Client: The target is the penicillinase repressor from Halobacteria.

Its sequence: MTMRDQIWNAALEQLVAKGKFKAAEVMDELDLSERQRQTVRRTLRQLEEQGWLSRESKQSGIWRLGKKGRMLLNVSEDTIDESRE

My starting nanobody: QVQLQESGGGLVQAGGSLRLSCAASGSKFIILYTGWYRQAPGKEREFVAGINYNGGTNYADSVKGRFTISRDNDTVYLQMNSLKPEDTAVYYCAALVPSFSSPLGLTTYWGQGTQVTVSS

Consultant: Every structure and every effect on binding that I describe is computed, not measured.

Client: What do the nanobody swaps G35L, L96D and F100I do in round one?

Consultant: The predicted effect is negative, so the starting design remains our reference. Leu96 lies against the target's Val75, Thr79 and Ile80, whereas Asp96 pairs with its Arg84. Ile100 keeps the backbone hydrogen bond to target Asp5 but trades Thr43 and Gln46 for Trp8 and Trp52. Leu35 finds no lasting partner, and the binder shifts. No one swap can take the blame.

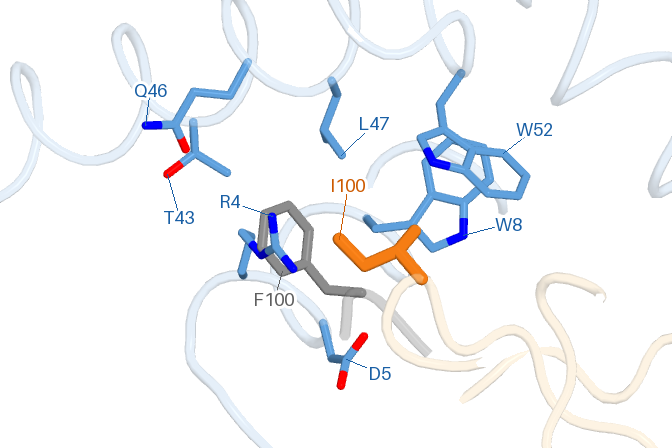
F100I, with the old side chain gray, the new one orange, and target residues including Arg4, Trp8 and Leu47 blue. Each close-up shows one of several predicted models, with close polar atoms joined by dashes; a bond that most other predictions lack is treated as absent in the text.

Client: What about I30F, L96Q and F100E?

Consultant: The predicted effect is strongly negative. The variant cannot be placed reliably, so its contacts are unknown. In the reference, Ile30 meets target Glu13 and Val16, while Phe100 nestles among the target's helical residues Arg4, Asp5, Thr43, Gln46 and Leu47. Putting a charge in that ring's place may be costly, though the other swaps could matter too.

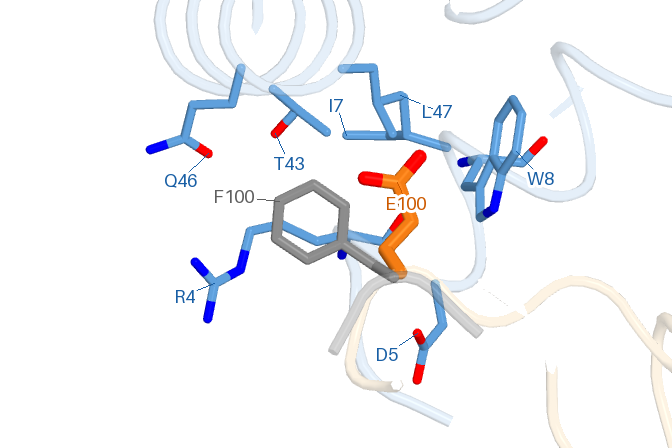
F100E, overlaid on the earlier pose, near target Arg4, Asp5 and Leu47.

Client: And I30L with P98N?

Consultant: That pair is negative in the predictions, with no dependable binding position. Pro98, in the binder's CDR3 loop, normally rests on target Trp8, Asn9 and Leu12. Asparagine is more polar and flexible and may fit less well, but the altered branching at binder position 30 could also contribute.

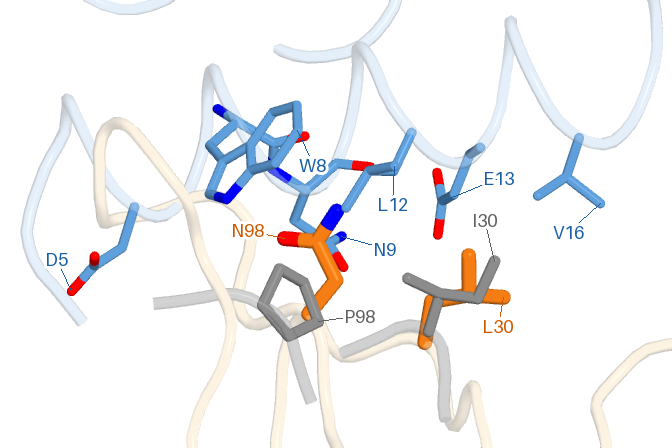
I30L and P98N, overlaid on the earlier pose, beside target Trp8, Asn9, Leu12 and Val16.

Client: How do F29L and G105A fare?

Consultant: Their predicted effect is negative. Phe29 in CDR1 covers target Met1 and Asn9, while the smaller Leu29 holds no consistent contact. Gly105 makes a backbone hydrogen bond to target Trp8; Ala105 loses it and only grazes Gln50. Either loss could explain the result.

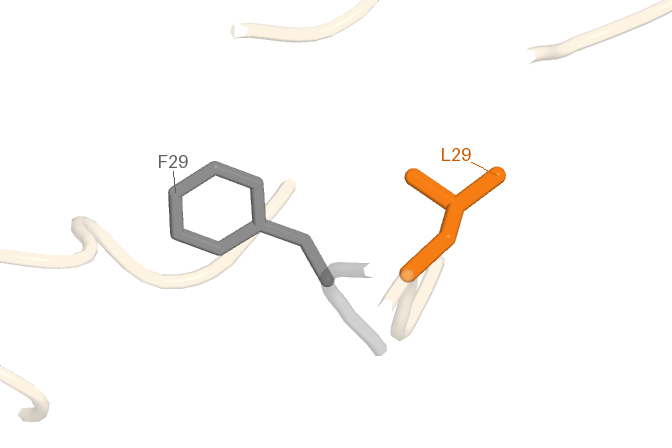
F29L, with the old binder overlaid on the new pose and no target residue near enough to draw.

Client: Round five combines F29V, Y33F and L106G.

Consultant: The prediction is negative, and no trustworthy pose emerges. Besides shrinking Phe29, this removes the Leu106 side chain that meets target Leu72, and takes the hydroxyl from Tyr33, which lies on target Val75, Ser76 and Ile80. Lost nonpolar surface is a plausible cause.

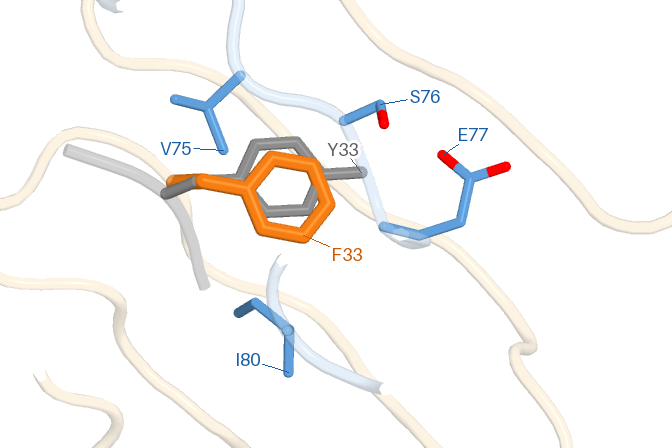
Y33F beside target Val75, Ser76, Glu77 and Ile80.

Client: What comes of Y53L, S99I and T107S?

Consultant: The predicted effect is neutral, so the reference stays. In CDR2, Leu53 keeps target Val16 but lets go of Leu73. Binder position 99 still only brushes target Asp5 and Trp8, and position 107 loses a marginal contact. New CDR3 contacts with target Asn9 and Trp52 may offset the losses.

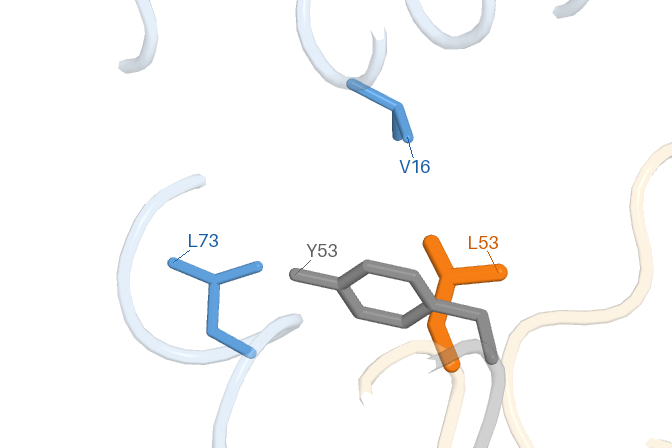
Y53L next to target Val16 and Leu73.

Client: And Y53R, F100I and L104D together?

Consultant: They leave the prediction essentially unchanged and are not kept. The binder shifts, and Arg53 holds only target Val16. Ile100 retains the phenylalanine's partners and adds target Trp8. Asp104 makes backbone hydrogen bonds to target Trp52 and Lys68, where Leu104 lay against Glu82 and Ser83. Gains may be masking losses.

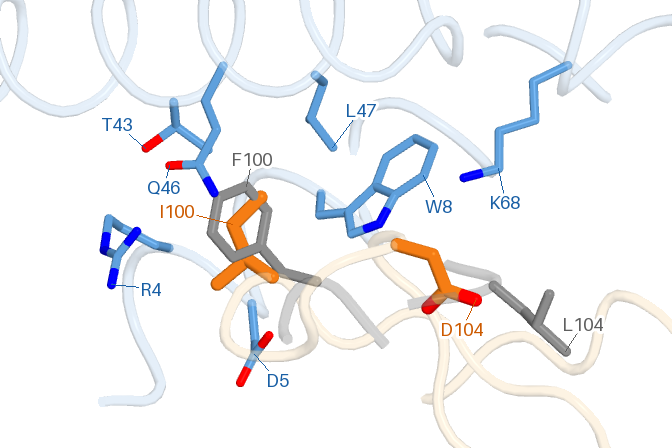
F100I and L104D among target residues including Arg4, Trp8, Gln46 and Lys68.

Client: What happens with G35L and Y53F?

Consultant: The computed effect is neutral, and the starting design is still the reference. Leu35 loses glycine's faint touch on target Ile80. Phe53 keeps target Val16 and Leu73 and adds Val75, while the binder moves and its Tyr33 turns to target Leu72 and Leu73. That nonpolar patch seems to accept either ring.

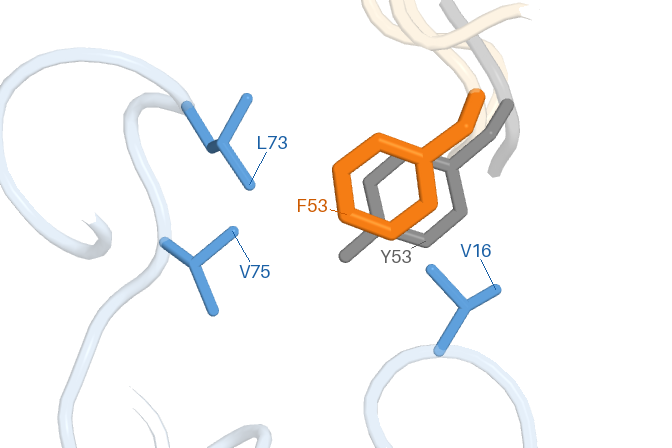
Y53F against target Val16, Leu73 and Val75.

Client: Round nine is L96T alone.

Consultant: The predicted effect is positive, and this becomes the reference. Thr96 gives up leucine's contacts with target Val75, Thr79 and Ile80 and makes no stable ones itself. Elsewhere, binder Leu32 reaches target Leu73, and binder Leu104 and Leu106 engage target Trp52, although a hydrogen bond to target Glu77 disappears. The benefit looks indirect: removing leucine may let CDR3 settle differently.

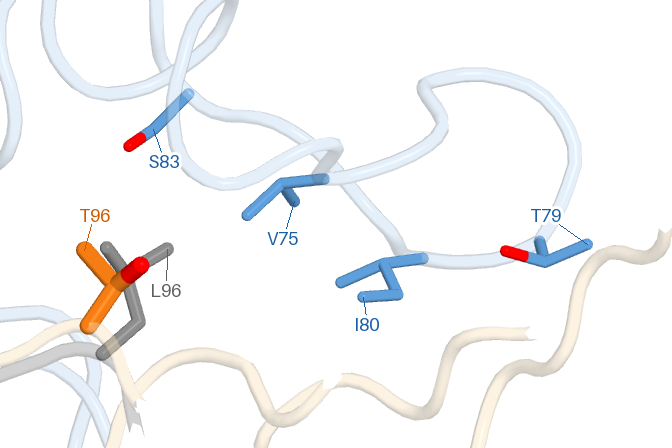
L96T near target Val75, Thr79, Ile80 and Ser83.

Client: What does L106D do on that background?

Consultant: It has a strongly negative predicted effect, leaving no reliable pose. Leu106 leans on the ring of target Trp52. Aspartate probably suits that setting poorly, because its charge is costly to take out of water.

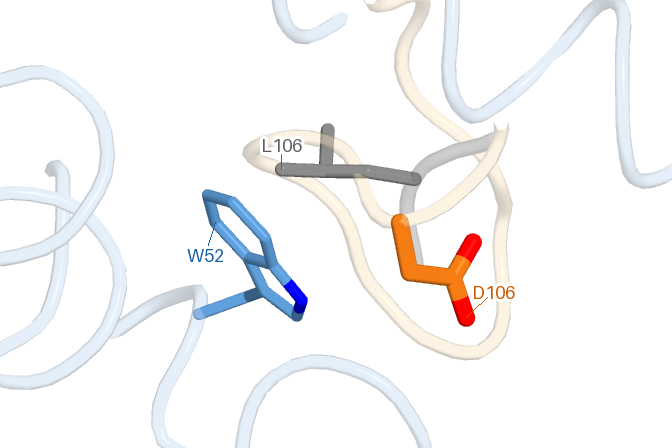
L106D, overlaid on the earlier pose, beside target Trp52.

Client: How about Y33F, S99A and L106T?

Consultant: The prediction is positive, and all three join Thr96 in the reference. Binder position 106 moves from target Trp52 to Leu72, and binder Leu32 returns to Leu72 as well. Threonine is uncharged and offers a methyl group, which may suit this nonpolar spot. Binder position 33 has no firm contact before or after, and Ala99 skims target Asp5 and Trp8 as serine does. The credit belongs to the set.

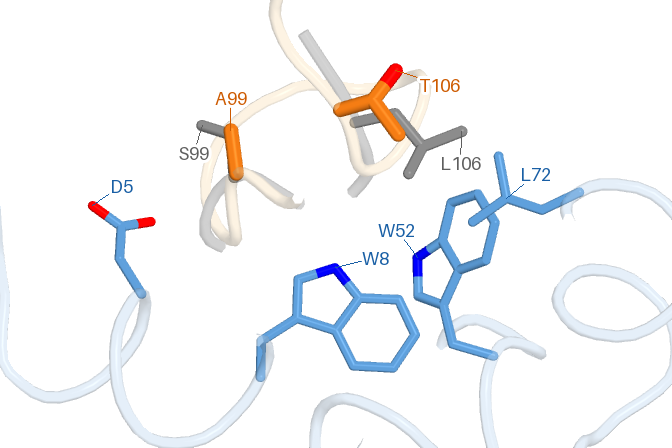
L106T and S99A with target Asp5, Trp8, Trp52 and Leu72.

Client: What follows from L32F and L104Y?

Consultant: A large negative effect is predicted. Phe32 extends beyond target Leu72 to Leu12 and Leu73. Tyr104 meets target Asp81 instead of grazing Trp52 and Leu72, and binder Ile30 loses target Val16. The contacts do not readily explain so large a drop, though the bulkier rings may disturb the fit.

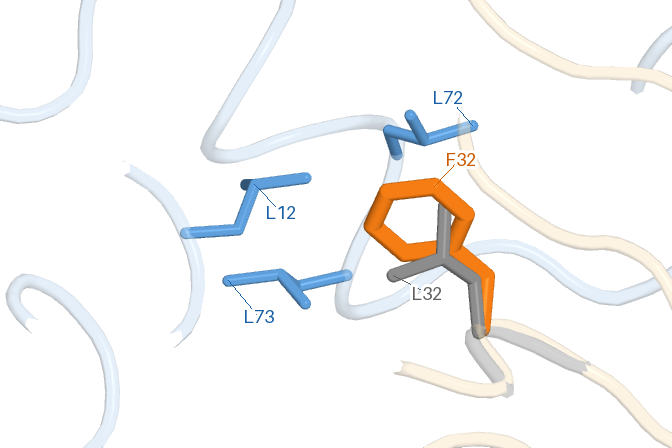
L32F, with the old binder overlaid on the new pose, near target Leu12, Leu72 and Leu73.

Client: And F100D by itself?

Consultant: Its predicted effect is strongly negative, and the binder has no convincing placement. A broad ring lying between target Arg4, Asp5, Thr43, Gln46 and Leu47 becomes a short acid. It probably cannot fill the space and may repel Asp5, despite the positive Arg4 nearby. This agrees with the round containing F100E.

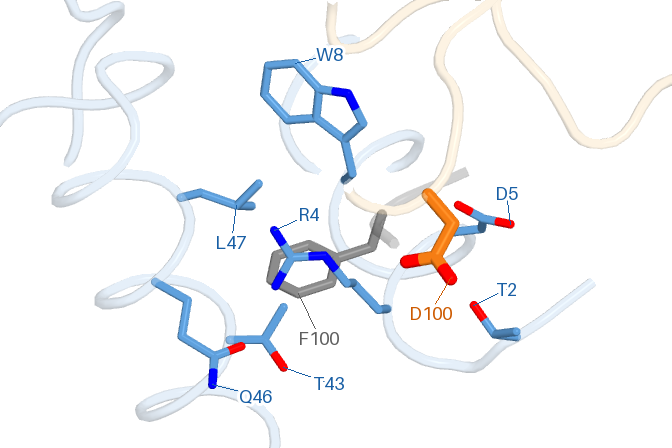
F100D among target residues including Arg4, Asp5, Thr43 and Leu47.

Client: Round fourteen pairs P98M with S101A.

Consultant: The computed effect is strongly negative, with no pose firm enough to interpret. Ser101 only skims target Arg4 and Asp5, whereas Pro98 sits against Trp8, Asn9 and Leu12. Losing proline's compact shape and backbone restraint is my likelier explanation, but the swaps are not separated.

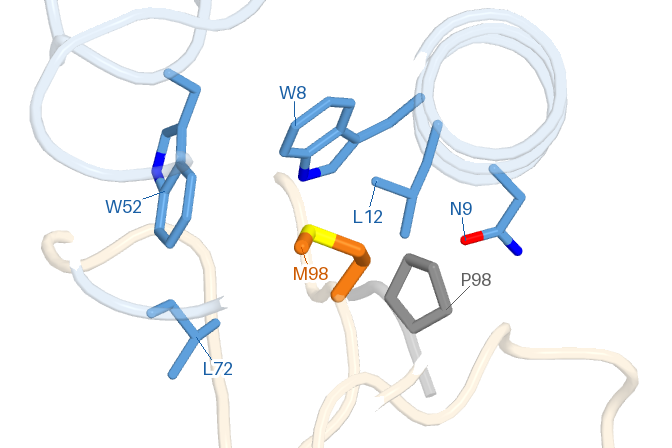
P98M near target Trp8, Asn9, Leu12, Trp52 and Leu72.

Client: What do S27Y and T96E give?

Consultant: A positive predicted effect, so both enter the reference. Ser27 in CDR1 has no regular partner, but Tyr27 reaches target Met1 and Gln6, plausibly because its ring is longer and broader. Glu96, like threonine, makes no lasting contact. That points toward Tyr27 without excluding an indirect contribution from Glu96.

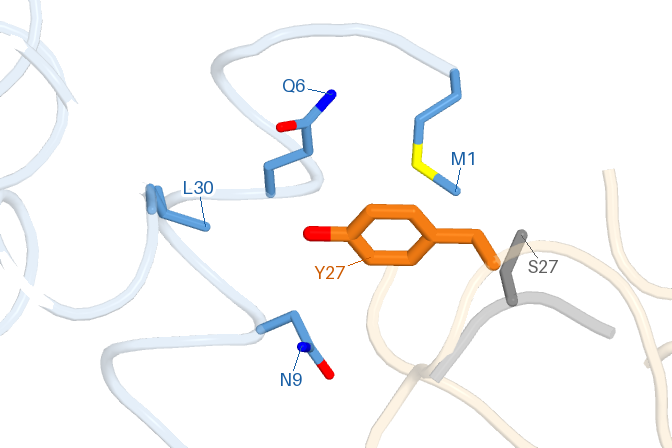
S27Y beside target Met1, Gln6, Asn9 and Leu30.

Client: How do Y53F, A99L and F100L compare?

Consultant: They are strongly negative in the prediction. Phe53 still meets target Val16 and Leu73 but lacks the hydroxyl for the hydrogen bond Tyr53 now makes to the Leu73 backbone. Leu100 gains target Trp8 but loses Thr43 and Gln46, and Leu99 stays peripheral. The binder shifts, taking its Leu32 and Thr106 off target Leu72. Several losses may add up.

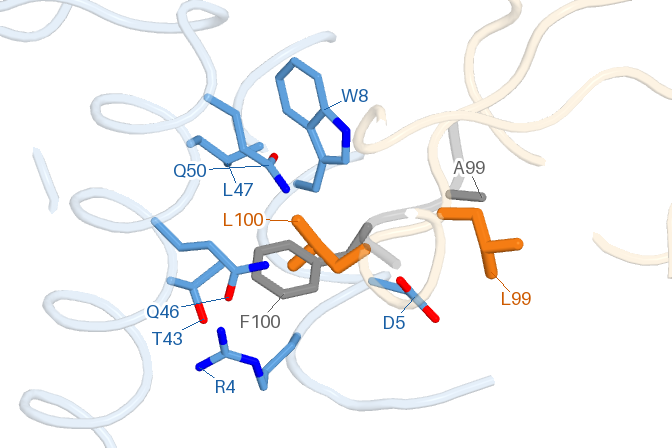
F100L and A99L with target residues including Arg4, Asp5, Trp8 and Leu47.

Client: What about Y27R alone?

Consultant: The predicted effect is negative. Arg27 does not maintain tyrosine's contacts with target Met1 and Gln6. This isolates the value of Tyr27 over arginine and suggests that a flat ring serves here better than a flexible, charged chain.

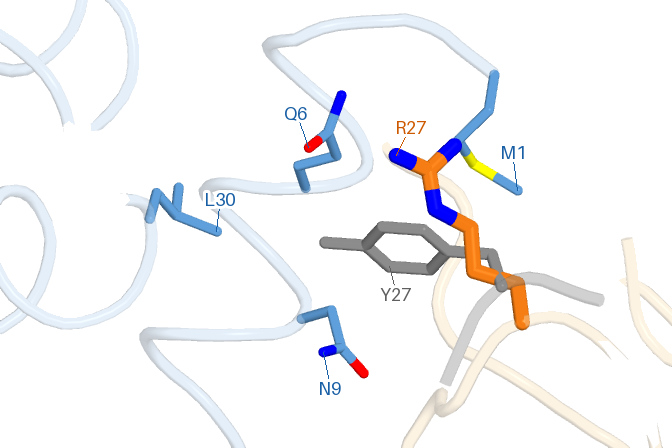
Y27R near target Met1, Gln6, Asn9 and Leu30.

Client: And Y27Q with P98R?

Consultant: That comes out strongly negative, with no credible predicted pose. It removes both the ring on target Met1 and Gln6 and the proline on target Trp8, Asn9 and Leu12. A long, charged arginine may fit poorly in proline's place, though its share is uncertain.

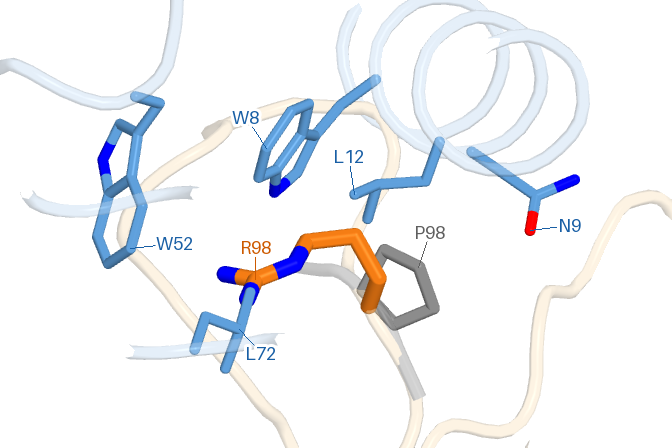
P98R, overlaid on the earlier pose, near target Trp8, Asn9 and Leu12.

Client: Which design is best overall?

Consultant: The reference from round fifteen, predicted to be far better than the start and to have a confident interface. It carries S27Y, Y33F, L96E (by way of threonine), S99A and L106T.

Its sequence: QVQLQESGGGLVQAGGSLRLSCAASGYKFIILFTGWYRQAPGKEREFVAGINYNGGTNYADSVKGRFTISRDNDTVYLQMNSLKPEDTAVYYCAAEVPAFSSPLGTTTYWGQGTQVTVSS

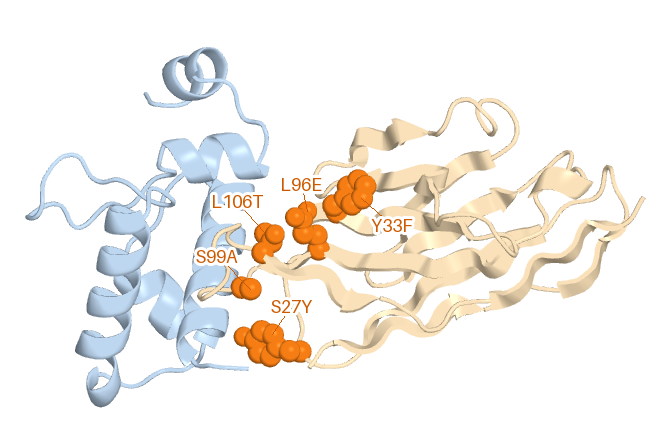
The final complex, with the target pale blue, the binder pale orange, and side chains that differ from the start as orange spheres.

Client: So what does this target want from a binder?

Consultant: The predictions favor mostly uncharged, closely fitting side chains against its helices. In CDR1, that means aromatic Tyr27 and Phe29 around target Met1, Gln6 and Asn9, with aliphatic Ile30 on target Leu12, Glu13 and Val16, and Leu32 on target Leu72. In CDR2, Tyr53 covers target Val16 and Leu73 and adds a hydrogen bond, although replacements appear in neutral combinations early on.

In CDR3, they favor compact Pro98 against target Trp8, Asn9 and Leu12, and a large nonpolar residue at 100, with phenylalanine the best supported. Gly105 supplies a backbone hydrogen bond to target Trp8, and uncharged Thr106 meets target Leu72. Binder position 96 needs no direct contact.

The clearest things to avoid are aspartate at binder positions 100 and 106 and arginine at 27. Replacing Pro98, shrinking Phe29, or enlarging Leu32 and Leu104 together also looks unfavorable, though that evidence comes only from combined swaps.